# Mutating a minibinder against an acyl carrier protein

The target was an acyl carrier protein from Actinomycetes.

Target sequence: MRAIDYPRVLEEVEACWRDVAPTSAMTLAPHDNLFEGGADSFTFIRLVRSVEAACEVTLPLLEVFEDPQLATIARCVIEARRR

Starting binder sequence: SSEELEEELEELLRLFVRLMKHMSPEDRELMIDLMKELVAGDPELEEVLHEALKEVKSTSSTEDFSEEVLEEARKAMEDILKKFFELKKKKRAQ

The two are predicted to dock like this:
């Protein structure tokens, strides 16, 4: 995937995070672990579903859970769009 | 062993469904959709989830659960989901 697609997708993922994150959650850098940054399992699932809807893709939930970062979700969106 | 992991996953699914009765309709819908996706392709887990969902549908009246009970159910559900994902990862690695 080309590098210019990643920043735009990451911005969409970050917007979804702002929509679903509890008010007590930390602002996350792209490689921060979501659960260490204040997400619980419900927040994680809501984030993934929000990104799937916004980006019109199906995300690999187990792969995202193994490395739960905004950057990982963005990469998975790009890979899903190539299918 | 693979048989032991499968039995643990089935047990977690049954606990998961029991906890859904203590959740809001909106959260319940979200979790059901999630679990259907997670068990897809595993006929044994699909059967367990299918049977359990029949019971939720027939008894899914949510009324005055206290905030304390709802919070306990949410925390237990988080623990179950984490264990389920970990076991799925182990099973896939075998």
């Amino acid at each position: 995937m080309r590098a210019i697609d990643y920043p735009r997708v990451l911005e969409e993922v970050e917007a979804c995070w702002r929509d679903v994150a509890p008010t007590s959650a930390m602002t996350l850098a792209p490689h921060d672990n979501l659960f260490e940054g204040g997400a619980d399992s419900f927040t994680f699932i809501r984030l993934v579903r929000s990104v799937e809807a916004a980006c019109e893709v199906t995300l690999p939930l187990l792969e995202v859970f193994e490395d739960p970062q905004l950057a990982t979700i963005a990469r998975c969106v790009i890979e899903a769009r190539r299918r | 062993s693979s048989e032991e992991l499968e039995e643990e996953l089935e047990e977690l699914l049954r606990l998961f469904v029991r906890l859904m009765k203590h959740m809001s309709p909106e959260d319940r819908e979200l979790m059901i959709d999630l679990m259907k996706e997670l068990v897809a392709g595993d006929p044994e887990l699909e059967e367990v989830l299918h049977e359990a969902l029949k019971e939720v549908k027939s008894t899914s009246s949510t009324e005055d659960f206290s905030e304390e009970v709802l919070e306990e159910a949410r925390k237990a559900m988080e623990d179950i989901l984490k264990k389920f994902f970990e076991l799925k990862k182990k099973k896939r690695a075998q």

All structures and binding changes here were computed, not measured.

## Round 1

Binder lysine 89, in helix 4, was mutated to leucine. The lysine had no assignable contacts, since the starting design could not be placed reliably on the target. By prediction, the Leu89 binder should bind more avidly than the start, and it became the best design so far. Leu89 lay against target Leu62, Phe65 and Glu66, a largely hydrophobic patch that probably suited leucine better than a charged side chain.

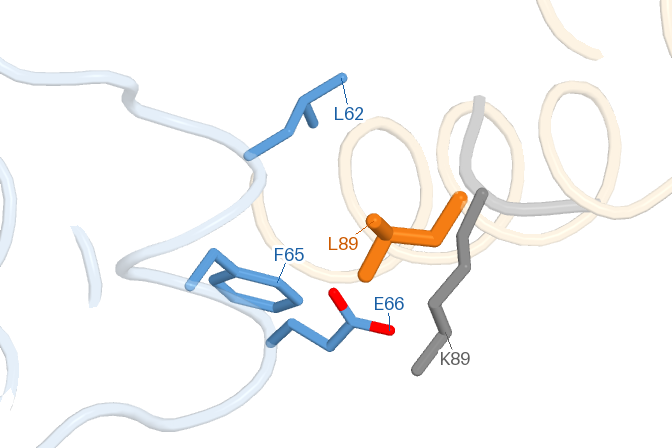
Lysine 89 to leucine beside target Leu62, Phe65 and Glu66, with the old side chain gray, the new one orange and target residues blue. The close-ups each come from a single predicted structure, whose polar contacts are dashed; the discussion ignores those that don't recur across predictions.

## Round 2

Two mutations came together, glutamate 78 to asparagine and leucine 89 to proline. Glu78, also in helix 4, had hydrogen-bonded to target Ser41 beside the like-charged Asp40, while Leu89 had covered the hydrophobic patch. In this variant, the predicted interaction was greatly weakened, and both mutations were discarded. No reliable binding mode remained. Proline probably disrupted the helix, although its effect was not separated from the asparagine's.

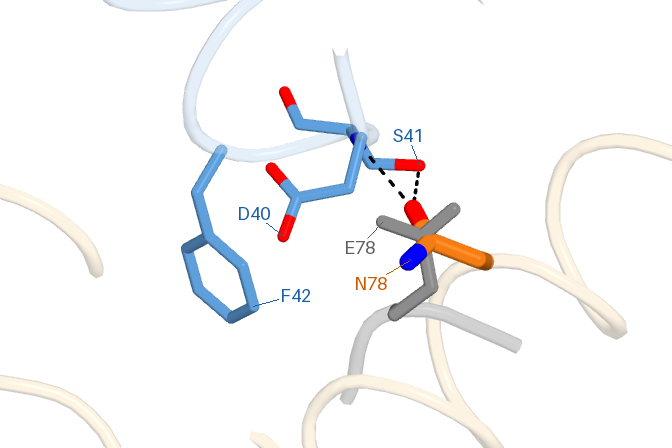
Glutamate 78 to asparagine, with target Asp40, Ser41 and Phe42.

## Round 3

Phenylalanine 85, which rested on target Leu62 and Phe65 one helical turn from binder Leu89, was mutated to asparagine. The variant was dropped, as it was predicted to bind far worse. The binder could no longer be placed with confidence, suggesting that a small polar amide could not replace the ring's hydrophobic surface.

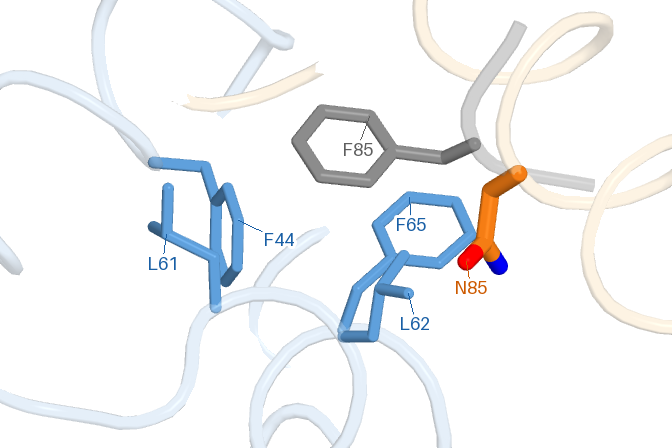
Phenylalanine 85 to asparagine, overlaid on the earlier design's pose, with target Phe44, Leu61, Leu62 and Phe65.

## Round 4

This round combined glutamate 78 to aspartate with lysine 82 to glutamine. Glu78 had bonded to target Ser41 close to Asp40, and Lys82 had only grazed target Phe35, Ser41 and Phe65. The variant showed greatly improved predicted binding, and both mutations were carried forward.

Asp78 kept the hydrogen bonds to the side chain and backbone of target Ser41 and added one through its own backbone. Gln82 bonded to the same serine and met target Phe65, while binder Leu38 left target Leu62. The shorter acid may have eased repulsion from target Asp40, but neither mutation could be credited alone.

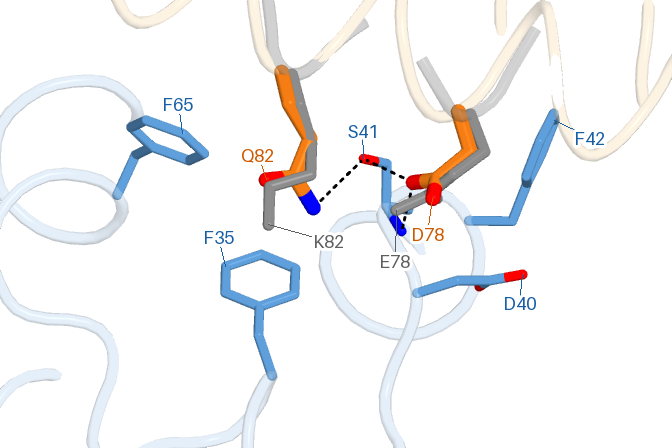
Glutamate 78 to aspartate and lysine 82 to glutamine, with target Phe35, Asp40, Ser41, Phe42 and Phe65.

## Round 5

Glutamate 37, in helix 2, was mutated to glycine. It had formed a salt bridge with target Arg49 and touched Leu61. Relative to the best design so far, predicted binding stayed about the same, and Glu37 was retained. Gly37 made no steady contact, but binder Asp33 picked up a salt bridge to target Arg49, which may have compensated.

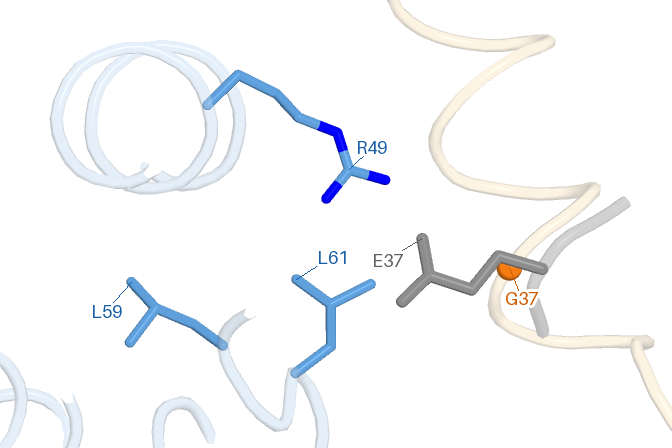
Glutamate 37 to glycine, with target Arg49, Leu59 and Leu61.

## Round 6

Phenylalanine 85, by then touching target Ile45, Leu62 and Phe65, was mutated to tyrosine. Compared with the best design so far, this was predicted to reduce affinity sharply, and it was not kept. Tyr85 contacted target Leu62, Phe65 and Glu66 and hydrogen-bonded to the backbone of Leu62 and Glu66. Accommodating the hydroxyl may have shifted the binder, since Asp78 lost its own backbone's bond to target Ser41 and binder Leu30 and Glu86 also lost contacts.

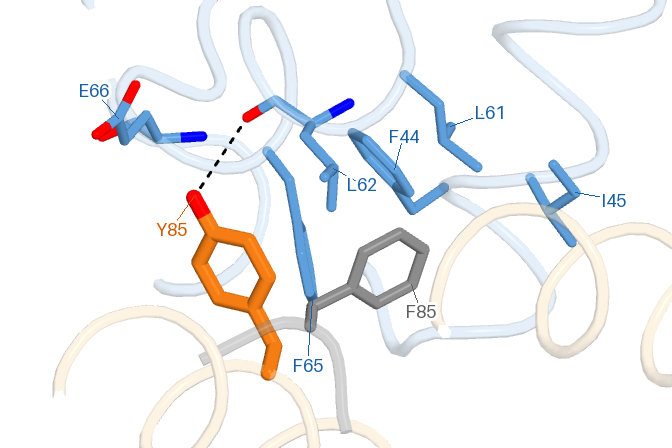
Phenylalanine 85 to tyrosine, with target Ile45, Leu62, Phe65 and Glu66 among the residues drawn.

## Round 7

The mutations were alanine 76 to aspartate and aspartate 78 to glutamine. Ala76 had no steady target contact, whereas Asp78 had held target Ser41. This binder was expected to bind less avidly than the best design so far and was set aside. Asp76 stayed off the target, Gln78 merely leaned on target Asp40, and neither Gln78 nor binder Gln82 bonded to the serine. Those lost bonds were the likeliest cause, though Asp76 may have contributed.

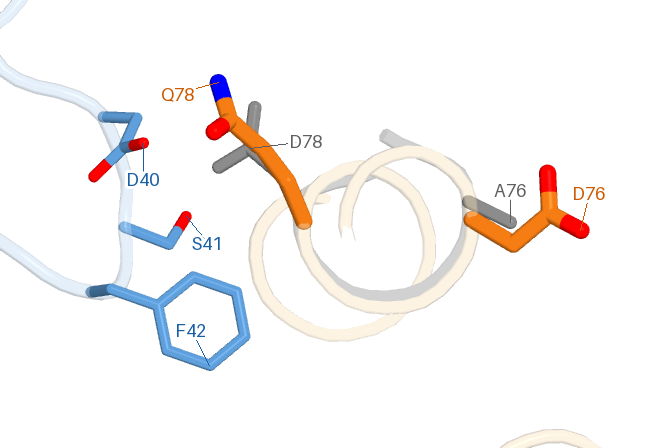
Aspartate 78 to glutamine and alanine 76 to aspartate, with target Asp40, Ser41 and Phe42.

## Round 8

Glutamate 37, the partner of target Arg49 and Leu61, was mutated to glutamine. In this variant, the modelled interaction was roughly preserved, and the best design so far stood. Gln37 hydrogen-bonded to Arg49 and still touched Leu61, while binder Asp33 again formed a salt bridge with the arginine. A charge at position 37 thus seemed dispensable.

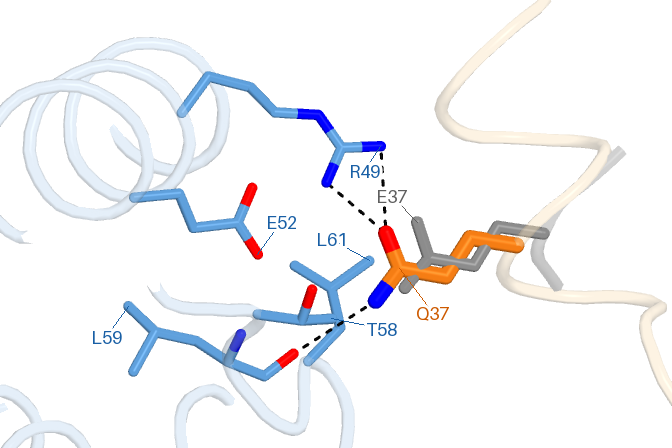
Glutamate 37 to glutamine, with target Arg49, Glu52, Thr58, Leu59 and Leu61.

## Round 9

Leucine 89, seated on target Leu62, Phe65 and Glu66, was mutated to arginine. The variant was a drop, with far worse computed binding. Arg89 kept only the contact with Glu66 and formed no salt bridge. The loss of hydrophobic contact probably explained the result, in line with leucine's advantage over lysine.

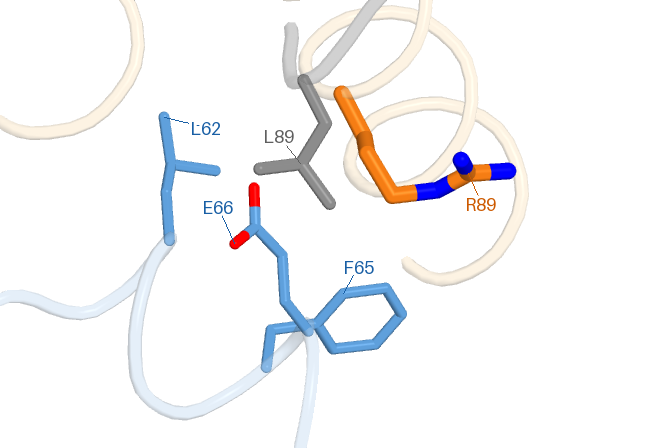
Leucine 89 to arginine, with target Leu62, Phe65 and Glu66.

## Round 10

Aspartate 78, hydrogen-bonded to target Ser41, was mutated to alanine. The variant showed reduced predicted binding and was not carried forward. Ala78 touched target Asp40 and kept its backbone bond to Ser41, but a methyl group cannot accept hydrogen bonds. This single mutation suggested that the aspartate's side-chain bonds mattered in themselves.

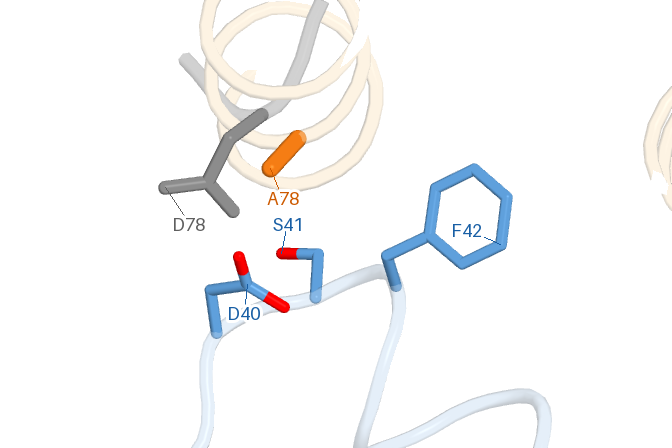
Aspartate 78 to alanine, with target Asp40, Ser41 and Phe42.

## Round 11

This round paired phenylalanine 85 to proline with leucine 89 to valine. Between them, the old residues had covered target Ile45, Leu62, Phe65 and Glu66. Relative to the best design so far, predicted binding deteriorated severely, and neither mutation was kept. The complex had no dependable arrangement. Both side chains had shrunk and proline may have distorted helix 4, but these effects could not be separated.

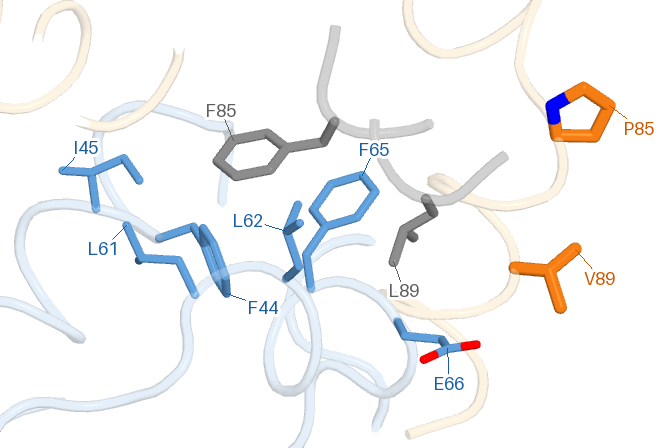
Phenylalanine 85 to proline and leucine 89 to valine, overlaid on the earlier design's pose, near target Ile45, Leu62, Phe65 and Glu66.

## Round 12

Leucine 30, in helix 2 against target Ile45 and Arg49, was mutated to tyrosine. Compared with the best design so far, the mutation was predicted to reduce affinity, so leucine stayed. Tyr30 touched the same residues, but binder Asp27 lost its salt bridge to target Arg46 and binder Glu37 left target Leu61. The bulkier ring may have displaced its neighbours.

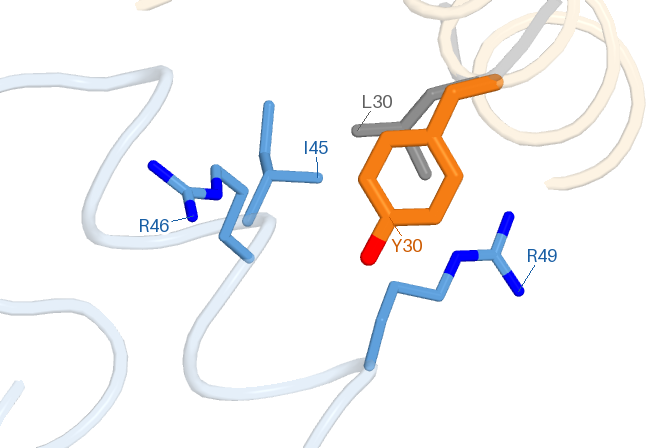
Leucine 30 to tyrosine, with target Ile45, Arg46 and Arg49.

## Round 13

Arginine 74, in helix 4, was mutated to tyrosine. It had formed a salt bridge with target Asp40 and lain against Phe42, close to the like-charged Arg46. The Tyr74 binder was expected to bind more avidly and became the best design so far. Tyr74 kept only the Phe42 contact, while binder Asp27, Asp33 and Gln82 gained contacts with target Phe42, Arg49 and Phe35, respectively. Relief of repulsion and an aromatic partner for Phe42 probably outweighed the losses, which included the salt bridge and the bond from binder Gln82 to target Ser41.

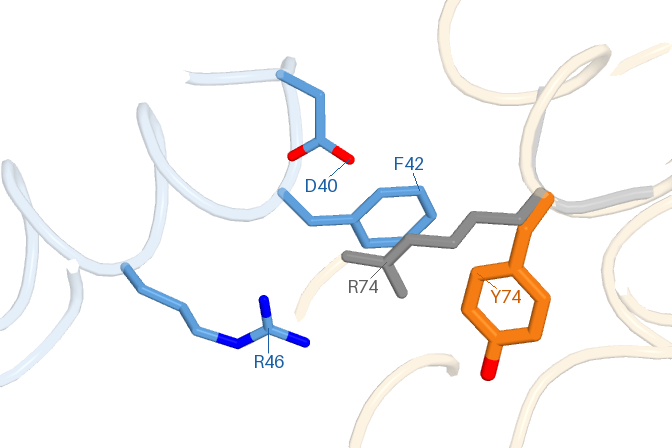
Arginine 74 to tyrosine, with target Asp40, Phe42 and Arg46.

## Round 14

Serine 60, a binder loop residue without steady target contact, was mutated to alanine. The predicted interaction was essentially preserved, and the mutation was not adopted. Ala60 also stayed clear of the target, which probably explained the indifference.

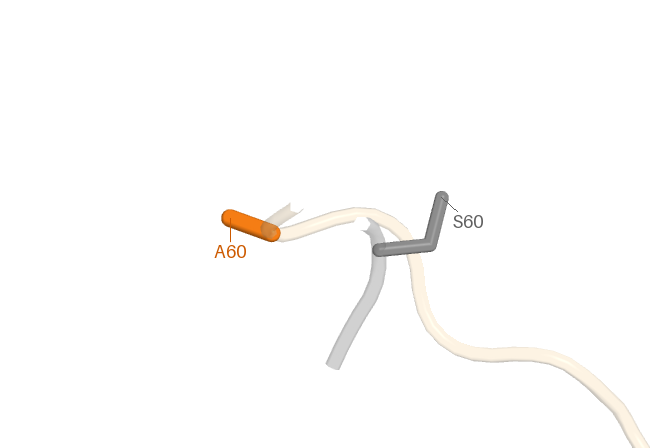
Serine 60 to alanine, with no target residue near enough to draw.

## Round 15

Aspartate 78, which touched target Asp40 and bonded to Ser41, was mutated to glycine. The variant was dropped, with far worse binding predicted. Gly78 retained only its backbone bond to Ser41, and the contacts gained in round 13 disappeared, although those lost elsewhere in that round returned. Besides removing the side-chain bonds, glycine may have loosened the helix, which would fit a larger penalty than alanine's.

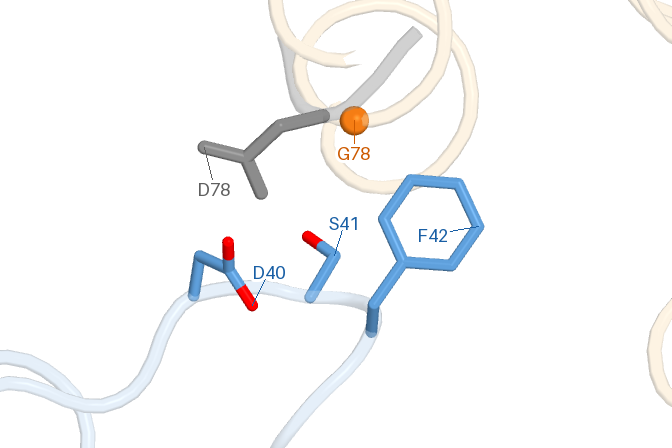
Aspartate 78 to glycine, with target Asp40, Ser41 and Phe42.

## Round 16

The mutations were glutamate 8 to glutamine and aspartate 27 to tyrosine. Glu8, in helix 1, had no lasting target contact, while Asp27 had touched target Phe42 and formed a salt bridge with Arg46. The variant showed reduced computed binding and was discarded. Gln8 remained off the interface, Tyr27 only brushed Arg46, and binder Asp33 lost its bridge to target Arg49. The missing charge pairs were the likely cause, though neither mutation was tested alone.

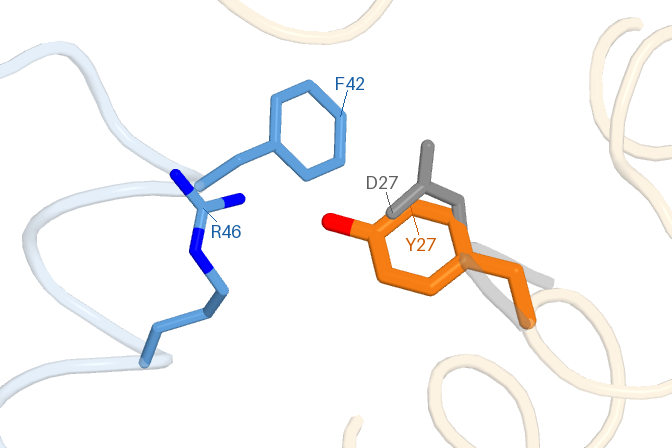
Aspartate 27 to tyrosine, with target Phe42 and Arg46.

## Round 17

Proline 25, in helix 2 and without a steady target partner, was mutated to lysine. Relative to the best design so far, predicted binding was about unchanged, and proline was retained. Lys25 found no partner either, so the position probably contributed little to the interface.

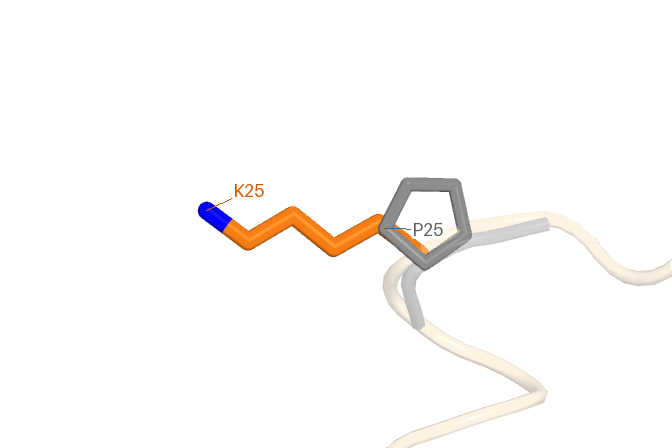
Proline 25 to lysine, with no target residue near enough to draw.

## The final design and what the predictions favor

The overall best design came from round 13 and carried lysine 89 to leucine, glutamate 78 to aspartate, lysine 82 to glutamine and arginine 74 to tyrosine. It had a confidently modelled interface and was predicted to bind far better than the start.

Final binder sequence: SSEELEEELEELLRLFVRLMKHMSPEDRELMIDLMKELVAGDPELEEVLHEALKEVKSTSSTEDFSEEVLEEAYKAMDDILQKFFELKLKKRAQ

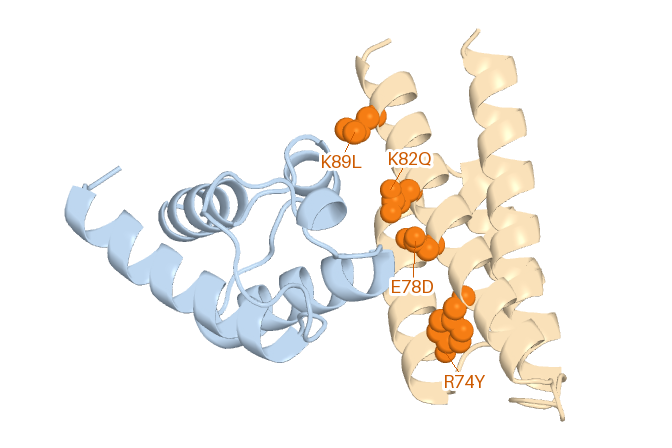
The final complex, with the target pale blue, the binder pale orange and side chains that differ from the start as orange spheres.

The predictions favored a binder whose helix 4 covered target Leu62 and Phe65 with hydrophobic side chains, phenylalanine at 85 and leucine at 89. They also favored aspartate at 78, hydrogen-bonded to target Ser41, and tyrosine over arginine at 74, beside target Phe42. Glutamine at 82 accompanied a large gain but was never tested alone.

On binder helix 2, the favored arrangement had leucine at 30 against target Ile45, with acids at 27 and 33 facing target Arg46 and Arg49, although the evidence for those acids was indirect. Binder positions 25, 37 and 60 tolerated the mutations tried.

The predictions argued against a positive charge at 89, polar groups at 85 (even an added hydroxyl), a bulky ring at 30 and loss of the side-chain hydrogen bonds at 78. Glycine, and probably proline, were likewise best avoided on the binding face of helix 4.